# Side-chain substitutions in a minibinder against CcdB

Target, the toxin CcdB: MPYLLDVQSDLLYGLETRVVVPLRRRDRFPAERLPDRLTPVFDIEGTACLMETPKLATVPLRLLKNPVVSLADSQTVITNALDFLFQGY

Starting binder, 92 residues: SLPGYVLSAEEEKENLMEAAERRIREPGDSPEELELARLARIFLRLLEEAEEAGDREAESELILSFVGALVSQEGVRAFKRFVARYERRKAQ

The predicted pose of the binder on its target:
């Protein structure tokens, strides 16, 4: 909702599209249902935001400009969520 | 090698609105391009309605769904299904 997380490897630069996942405000979700590993929470500019991993989408690269922050330090958490989505473990 | 860039949805919404407006203004000649222009009109209308209603969830769904339509025919079909579903929900 307020943010998009680009989850595509920088080794795939040159492609015309990127895979993104919505980052929505945590307070908009009842705190139930989805596994914590699938939908991790990050602090983005002072707001706790949930990574809605099942809602990943493809966007044209030309629409993705001026990132506000990087979650590279949370790379393992992000990749674990994607692994859980695709493999279940 | 995952940089994890975070992008502002509001700025990306503005970029997407400009792309939609350009498609309407300069639609091209192929059936696919004309269809995308038609869908761009629908997108802008529904986005405005969602904003006026304060429905932030619908705004985000519209944004992500229309972005898909810009990249592929699969995205176009998915956006059409989203619009049909969204319009039914509104009518109830």
């Amino acid at each position: 909702m307020p943010y998009l997380l680009d989850v595509q490897s920088d080794l795939l630069y040159g492609l015309e599209t990127r895979v993104v996942v919505p980052l929505r405000r945590r307070d908009r979700f009842p705190a139930e249902r989805l596994p914590d590993r699938l939908t991790p929470v990050f602090d983005i500019e002072g707001t706790a935001c949930l990574m809605e991993t099942p809602k990943l989408a493809t966007v044209p690269l030309r629409l993705l400009k001026n990132p506000v922050v990087s979650l590279a330090d949370s790379q393992t958490v992000i990749t674990n969520a994607l692994d859980f989505l695709f493999q279940g473990y | 090698s995952l940089p994890g860039y975070v992008l502002s949805a509001e700025e990306e919404k503005e970029n997407l609105m400009e792309a939609a407006e350009r498609r309407i203004r300069e639609p091209g000649d192929s059936p696919e391009e004309l269809e995308l222009a038609r869908l761009a009109r629908i997108f802008l209308r529904l986005l405005e309605e969602a904003e006026e209603a304060g429905d932030r969830e619908a705004e985000s769904e519209l944004i992500l769904s229309f972005v898909g339509a810009l990249v592929s025919q699969e995205g176009v079909r998915a956006f059409k299904r989203f619009v049909a579903r969204y319009e039914r929900r509104k009518a109830q």

The site on CcdB spans strands, loops and short helices. It includes the target's N-terminal residues, the stretch from A57 to A72, and the basic residues R24, R28 and K55.

All structures and binding outcomes here are computed, not measured, and may be mistaken. Each trial makes one substitution in the binder and is compared with the best design so far.

## Trial 1: E12F

E12 sits in helix 1 of the starting binder, which the model cannot place reliably on CcdB. What does phenylalanine do here?

Prediction: The variant ranks far better, and E12F is carried forward. F12 nestles against target L4, V59, L63 and L64, a hydrophobic patch that probably suits a nonpolar ring much more than a carboxylate.

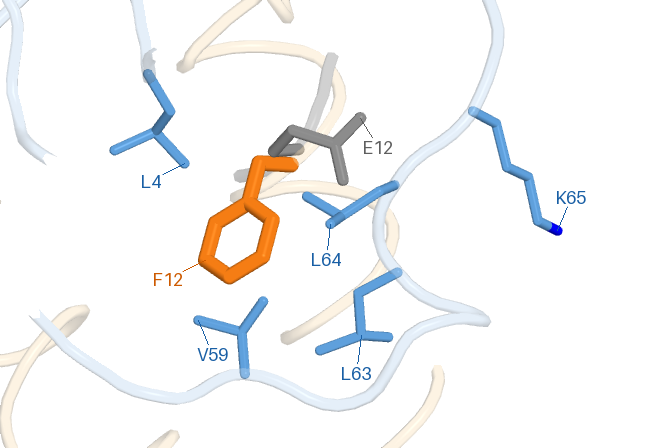
E12F with target L4, V59, L63 and L64, showing the old side chain in gray, the new one in orange and target residues in blue. Throughout, dashed lines are the polar contacts of just the one model drawn; the text follows the consensus of the predictions, so the two can differ.

## Trial 2: V67Y

Binder V67, in helix 3, rests against target V59. How does tyrosine compare?

Prediction: It scores far below the best design so far. The binder has no dependable placement, perhaps because the ring is too large for the space between helix and target.

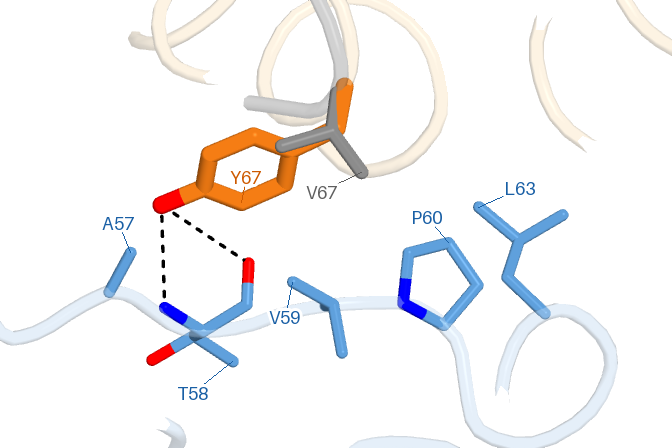
V67Y beside target A57, T58, V59, P60 and L63.

## Trial 3: V71L

Further along helix 3, binder V71 touches target T17, T58, V59 and P60. What happens with leucine?

Prediction: The design is predicted to bind more weakly. Leucine keeps the other contacts but loses target T17, suggesting that shape matters here beyond hydrophobicity.

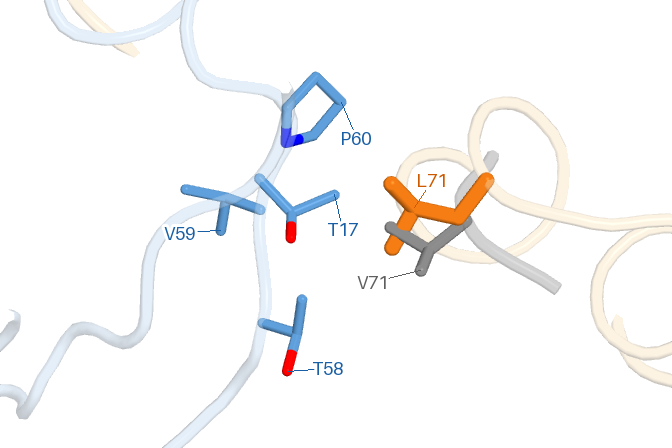
V71L with target T17, T58, V59 and P60.

## Trial 4: L16W

Binder L16, in helix 1, only grazes target L63. What follows when it becomes tryptophan?

Prediction: The calculation strongly disfavors it, and no reliable complex emerges. So slight an original contact does not explain this; the bulky ring may disturb the binder's own packing.

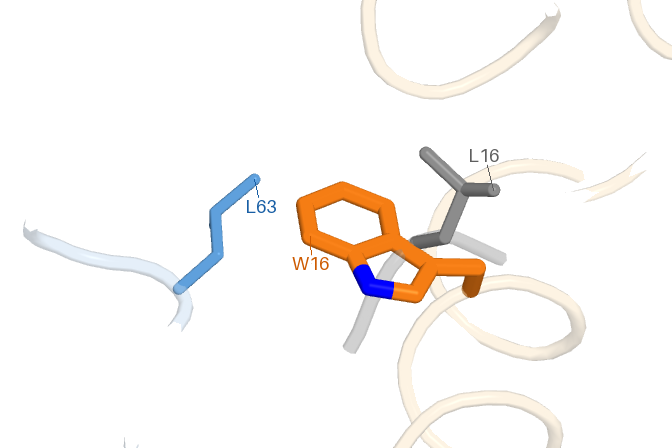
L16W near target L63.

## Trial 5: V6H

Binder V6, in the strand, contacts target Y3, L23, I44, V68, V69 and L71, with backbone hydrogen bonds to V68 and V69. How does histidine fare?

Prediction: By the model, binding is far less likely, and the binder's position becomes uncertain. A polar ring probably fits poorly in this hydrophobic pocket.

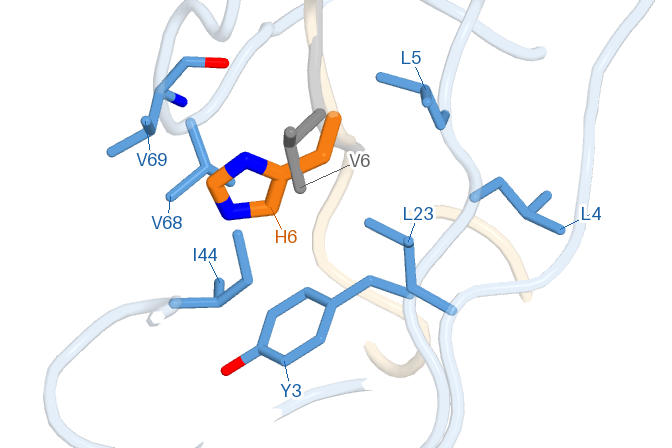
V6H among target Y3, L23, I44, V68 and V69.

## Trial 6: V71Y

What if binder V71, which meets target T17, T58, V59 and P60, becomes tyrosine?

Prediction: This variant ranks worse. Only the contact with target T58 remains, so the long ring apparently cannot settle where valine does.

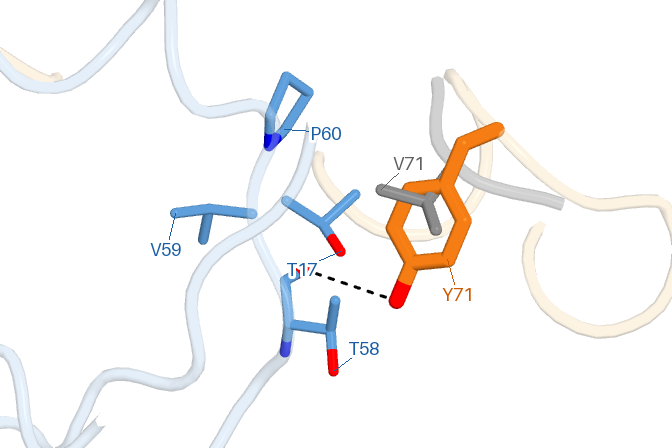
V71Y with target T17, T58, V59 and P60.

## Trial 7: P3S

Binder P3, in the N-terminal loop, leans on target D10 while its backbone hydrogen-bonds to target S70 and A72. What does serine change?

Prediction: The ranking is about the same, and P3 stays. Serine preserves those backbone bonds and hydrogen-bonds to target D10, which may offset the lost proline packing.

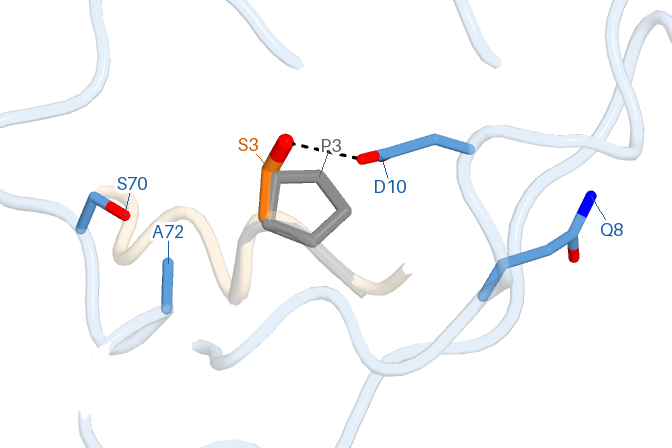
P3S beside target Q8, D10, S70 and A72.

## Trial 8: N15I

Binder N15, in helix 1, touches target L63 and hydrogen-bonds to its backbone. How does isoleucine compare?

Prediction: It scores about level, so N15 is retained. Isoleucine contacts target L63 and K65, but the hydrogen bond disappears, as does binder L2's packing against target Q75. The gains and losses may cancel.

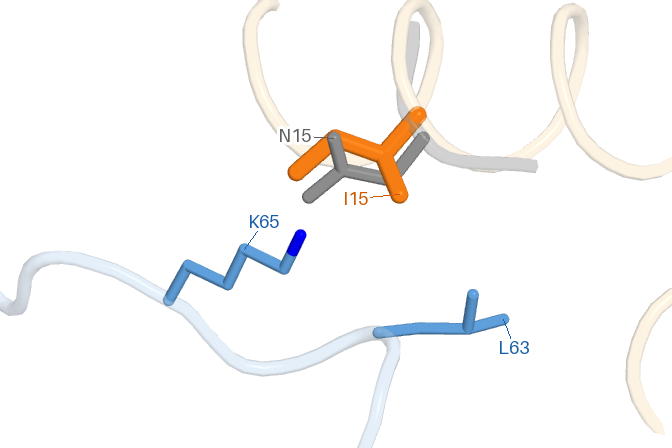
N15I with target L63 and K65.

## Trial 9: L16F

What does phenylalanine do in place of binder L16, which lightly brushes target L63?

Prediction: The design is predicted to bind much more weakly. F16 does lie against target L63, so the contacts leave the result unexplained. With both aromatic substitutions disfavored, this helix position may need leucine's smaller, more flexible shape.

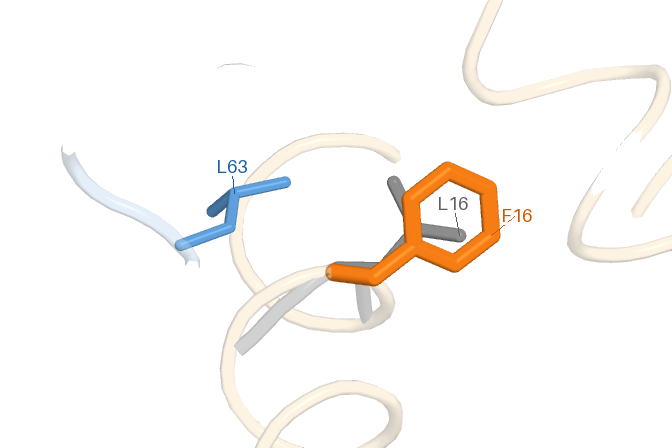
L16F next to target L63.

## Trial 10: R56E

Binder R56, in helix 3, has no consistent contact with the target. What is the effect of reversing its charge?

Prediction: The calculation is essentially indifferent, and R56 remains. Glutamate forms a salt bridge with target R28, but competition from water may leave that pair with little net value.

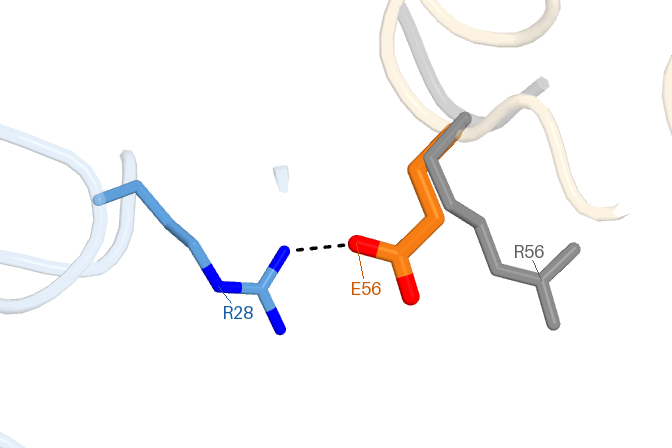
R56E and target R28.

## Trial 11: L7W

Binder L7, in the strand, touches target L64 and P67 and shares a backbone hydrogen bond with target L4. How does tryptophan fare?

Prediction: It ranks about the same and is not adopted. W7 keeps those interactions and adds packing against target L4, K65 and N66. The cost of accommodating its bulk may balance the wider contact.

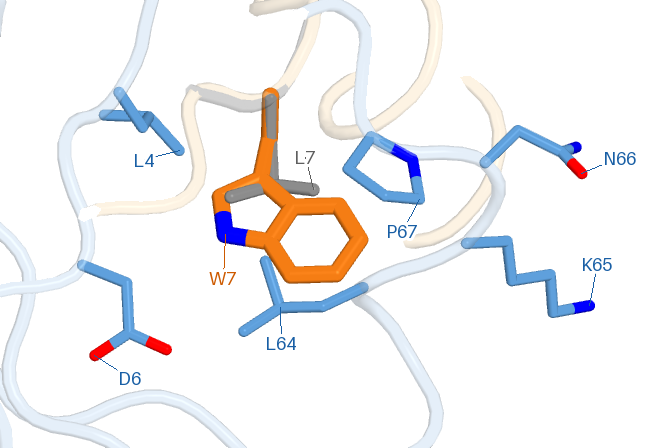
L7W with target L4, L64, K65, N66 and P67.

## Trial 12: V6L

Binder V6 occupies the pocket lined by target Y3, L23, I44, V68, V69 and L71. What happens with leucine?

Prediction: Little changes in the ranking, and V6 stays. Leucine retains the backbone bonds and trades packing with target L23 and V68 for L5, while binder L64 reaches target P22. The pocket seems to accept either aliphatic shape.

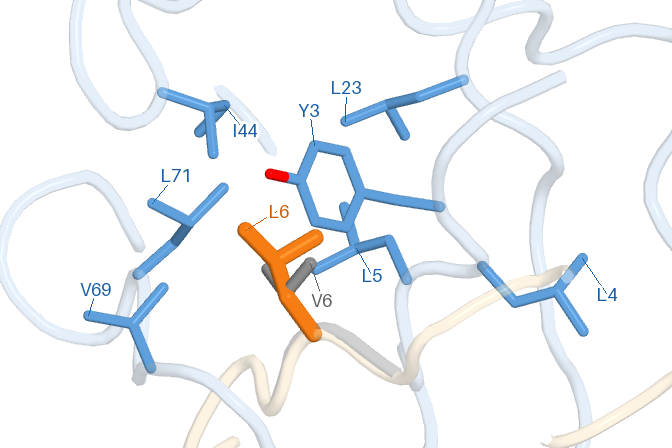
V6L among target Y3, L5, L23, I44, V69 and L71.

## Trial 13: F12Y

Binder F12 lies against target L4, V59, L63 and L64. What does adding a hydroxyl to its ring do?

Prediction: The variant scores far below the best design so far and lacks a reliable binding position. As with the original glutamate, burying a polar group in this patch is probably costly.

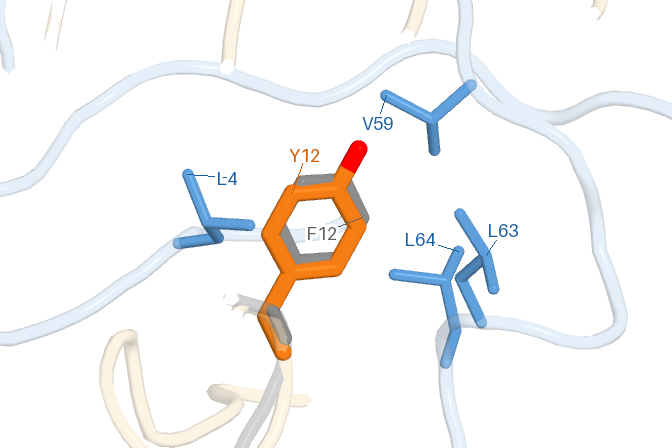
F12Y with target L4, V59, L63 and L64.

## Trial 14: V6E

What if glutamate replaces binder V6, whose target contacts include Y3, L23, I44 and V69?

Prediction: The model finds binding far less likely and settles on no convincing complex. Burying a charge among nonpolar side chains is the likely penalty.

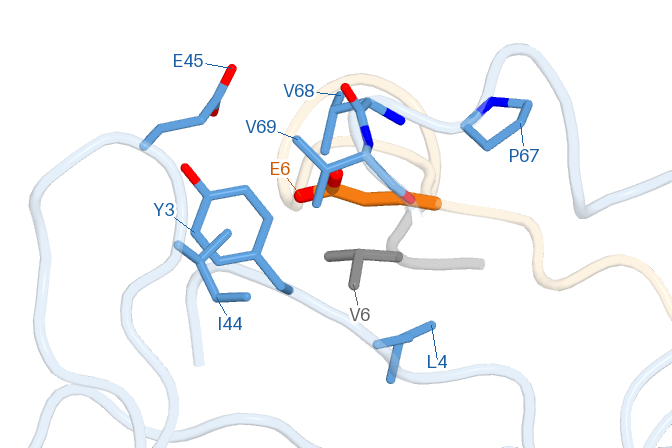
V6E, overlaid on the earlier design's pose, with target Y3, I44, E45, V68 and V69.

## Trial 15: L7Y

Binder L7 meets target L64 and P67, its backbone bonded to target L4. How does tyrosine compare?

Prediction: The design is predicted to bind more tightly, and L7Y is carried forward. Y7 keeps those interactions and adds target K65 and N66, while binder L16 settles against target L63. A single ring may cover this loop more comfortably than tryptophan, though the contacts alone do not explain the difference.

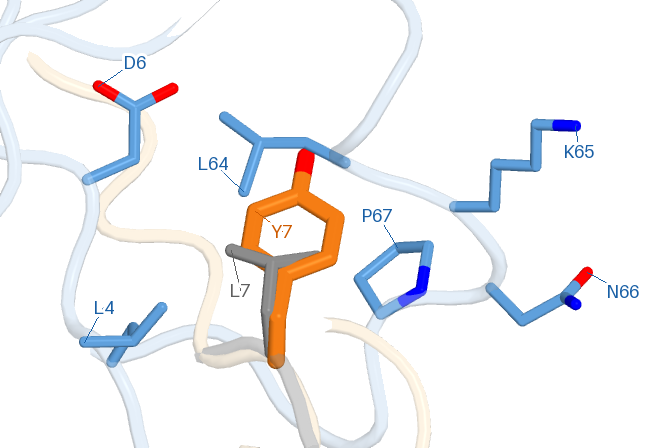
L7Y with target L4, L64, K65, N66 and P67.

## Trial 16: V71Q

Binder V71 still contacts target T17, T58, V59 and P60. What does glutamine do there?

Prediction: The calculation disfavors it. Glutamine hydrogen-bonds to the backbone of target T58 but, like leucine and tyrosine, loses target T17. The new bond apparently cannot make up for a poorer fit.

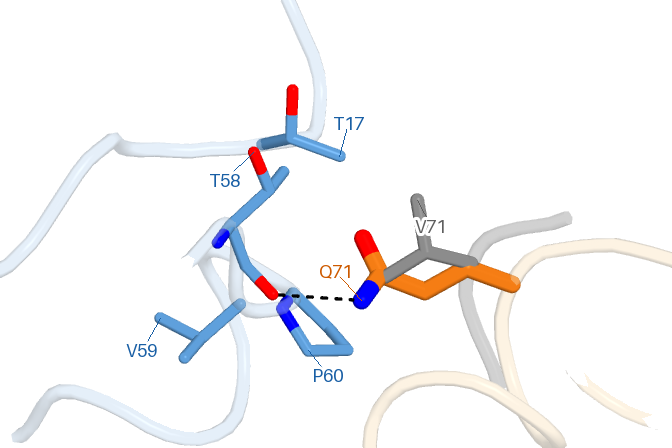
V71Q beside target T17, T58, V59 and P60.

## Trial 17: V67A

Binder V67 now touches target V59 and P60. What happens with alanine?

Prediction: The variant ranks better, and V67A is kept. Alanine touches only target V59, while binder L64 gains contact with target A57. A smaller side chain may let helix 3 sit closer, consistent with tyrosine's poor showing here.

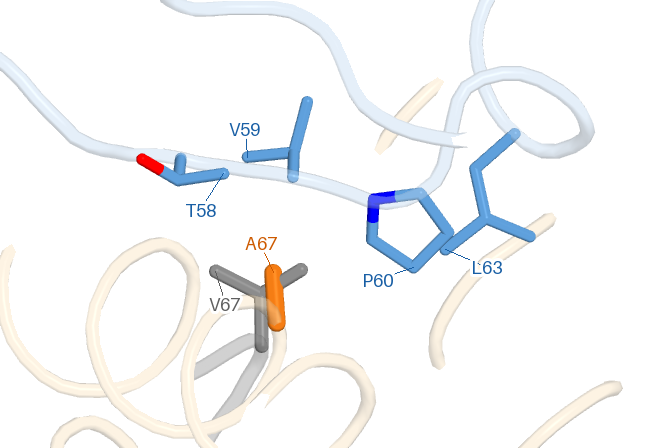
V67A with target T58, V59, P60 and L63.

## Trial 18: V71T

How does threonine fare in place of binder V71, against target T17, T58, V59 and P60?

Prediction: It scores about level, and V71 stays. Threonine preserves all these contacts, suggesting that the compact, beta-branched shape it shares with valine matters more than polarity.

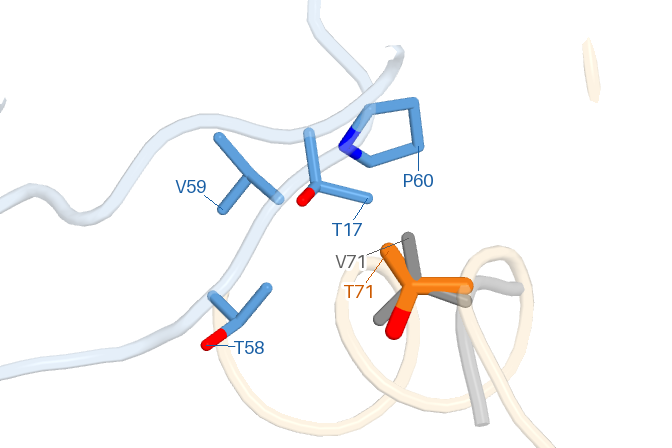
V71T with target T17, T58, V59 and P60.

## The final design

The best design overall carries L7Y+E12F+V67A. It ranks far better than the start, and its interface is modelled with confidence.

Final sequence: SLPGYVYSAEEFKENLMEAAERRIREPGDSPEELELARLARIFLRLLEEAEEAGDREAESELILSFAGALVSQEGVRAFKRFVARYERRKAQ

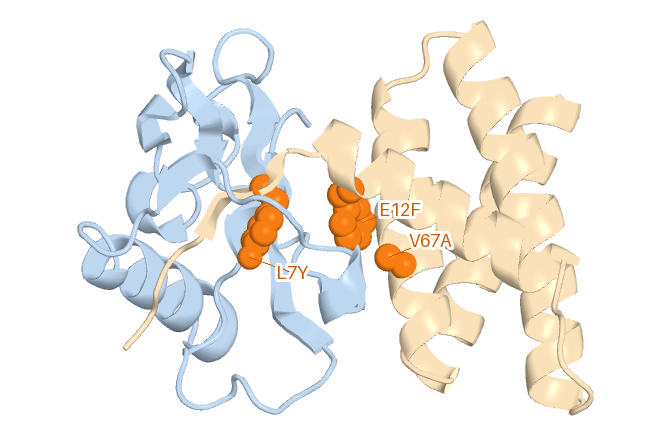
The final complex, with CcdB in pale blue, the binder in pale orange and the L7Y+E12F+V67A side chains as orange spheres.

## What CcdB wants from a binder

The predictions favor a binder strand held by backbone hydrogen bonds to target L4, D6, V68 and V69, together with closely fitted hydrophobic side chains. Binder position 12 does best with phenylalanine against target L4, V59, L63 and L64, where even tyrosine is strongly disfavored. Binder position 6 takes valine or leucine, but neither histidine nor glutamate. At binder position 7, tyrosine is favored along the target loop from L64 to P67.

Where binder helix 3 crosses target V59 and P60, the calculation prefers small residues: alanine at 67, and valine or threonine at 71. The substitutions tried at binder positions 3, 15 and 56 make little difference, even when they add a hydrogen bond or salt bridge. The binder features to avoid, by these predictions, are polar groups at 6 and 12, aromatic rings at 16 and 67, and longer side chains at 71.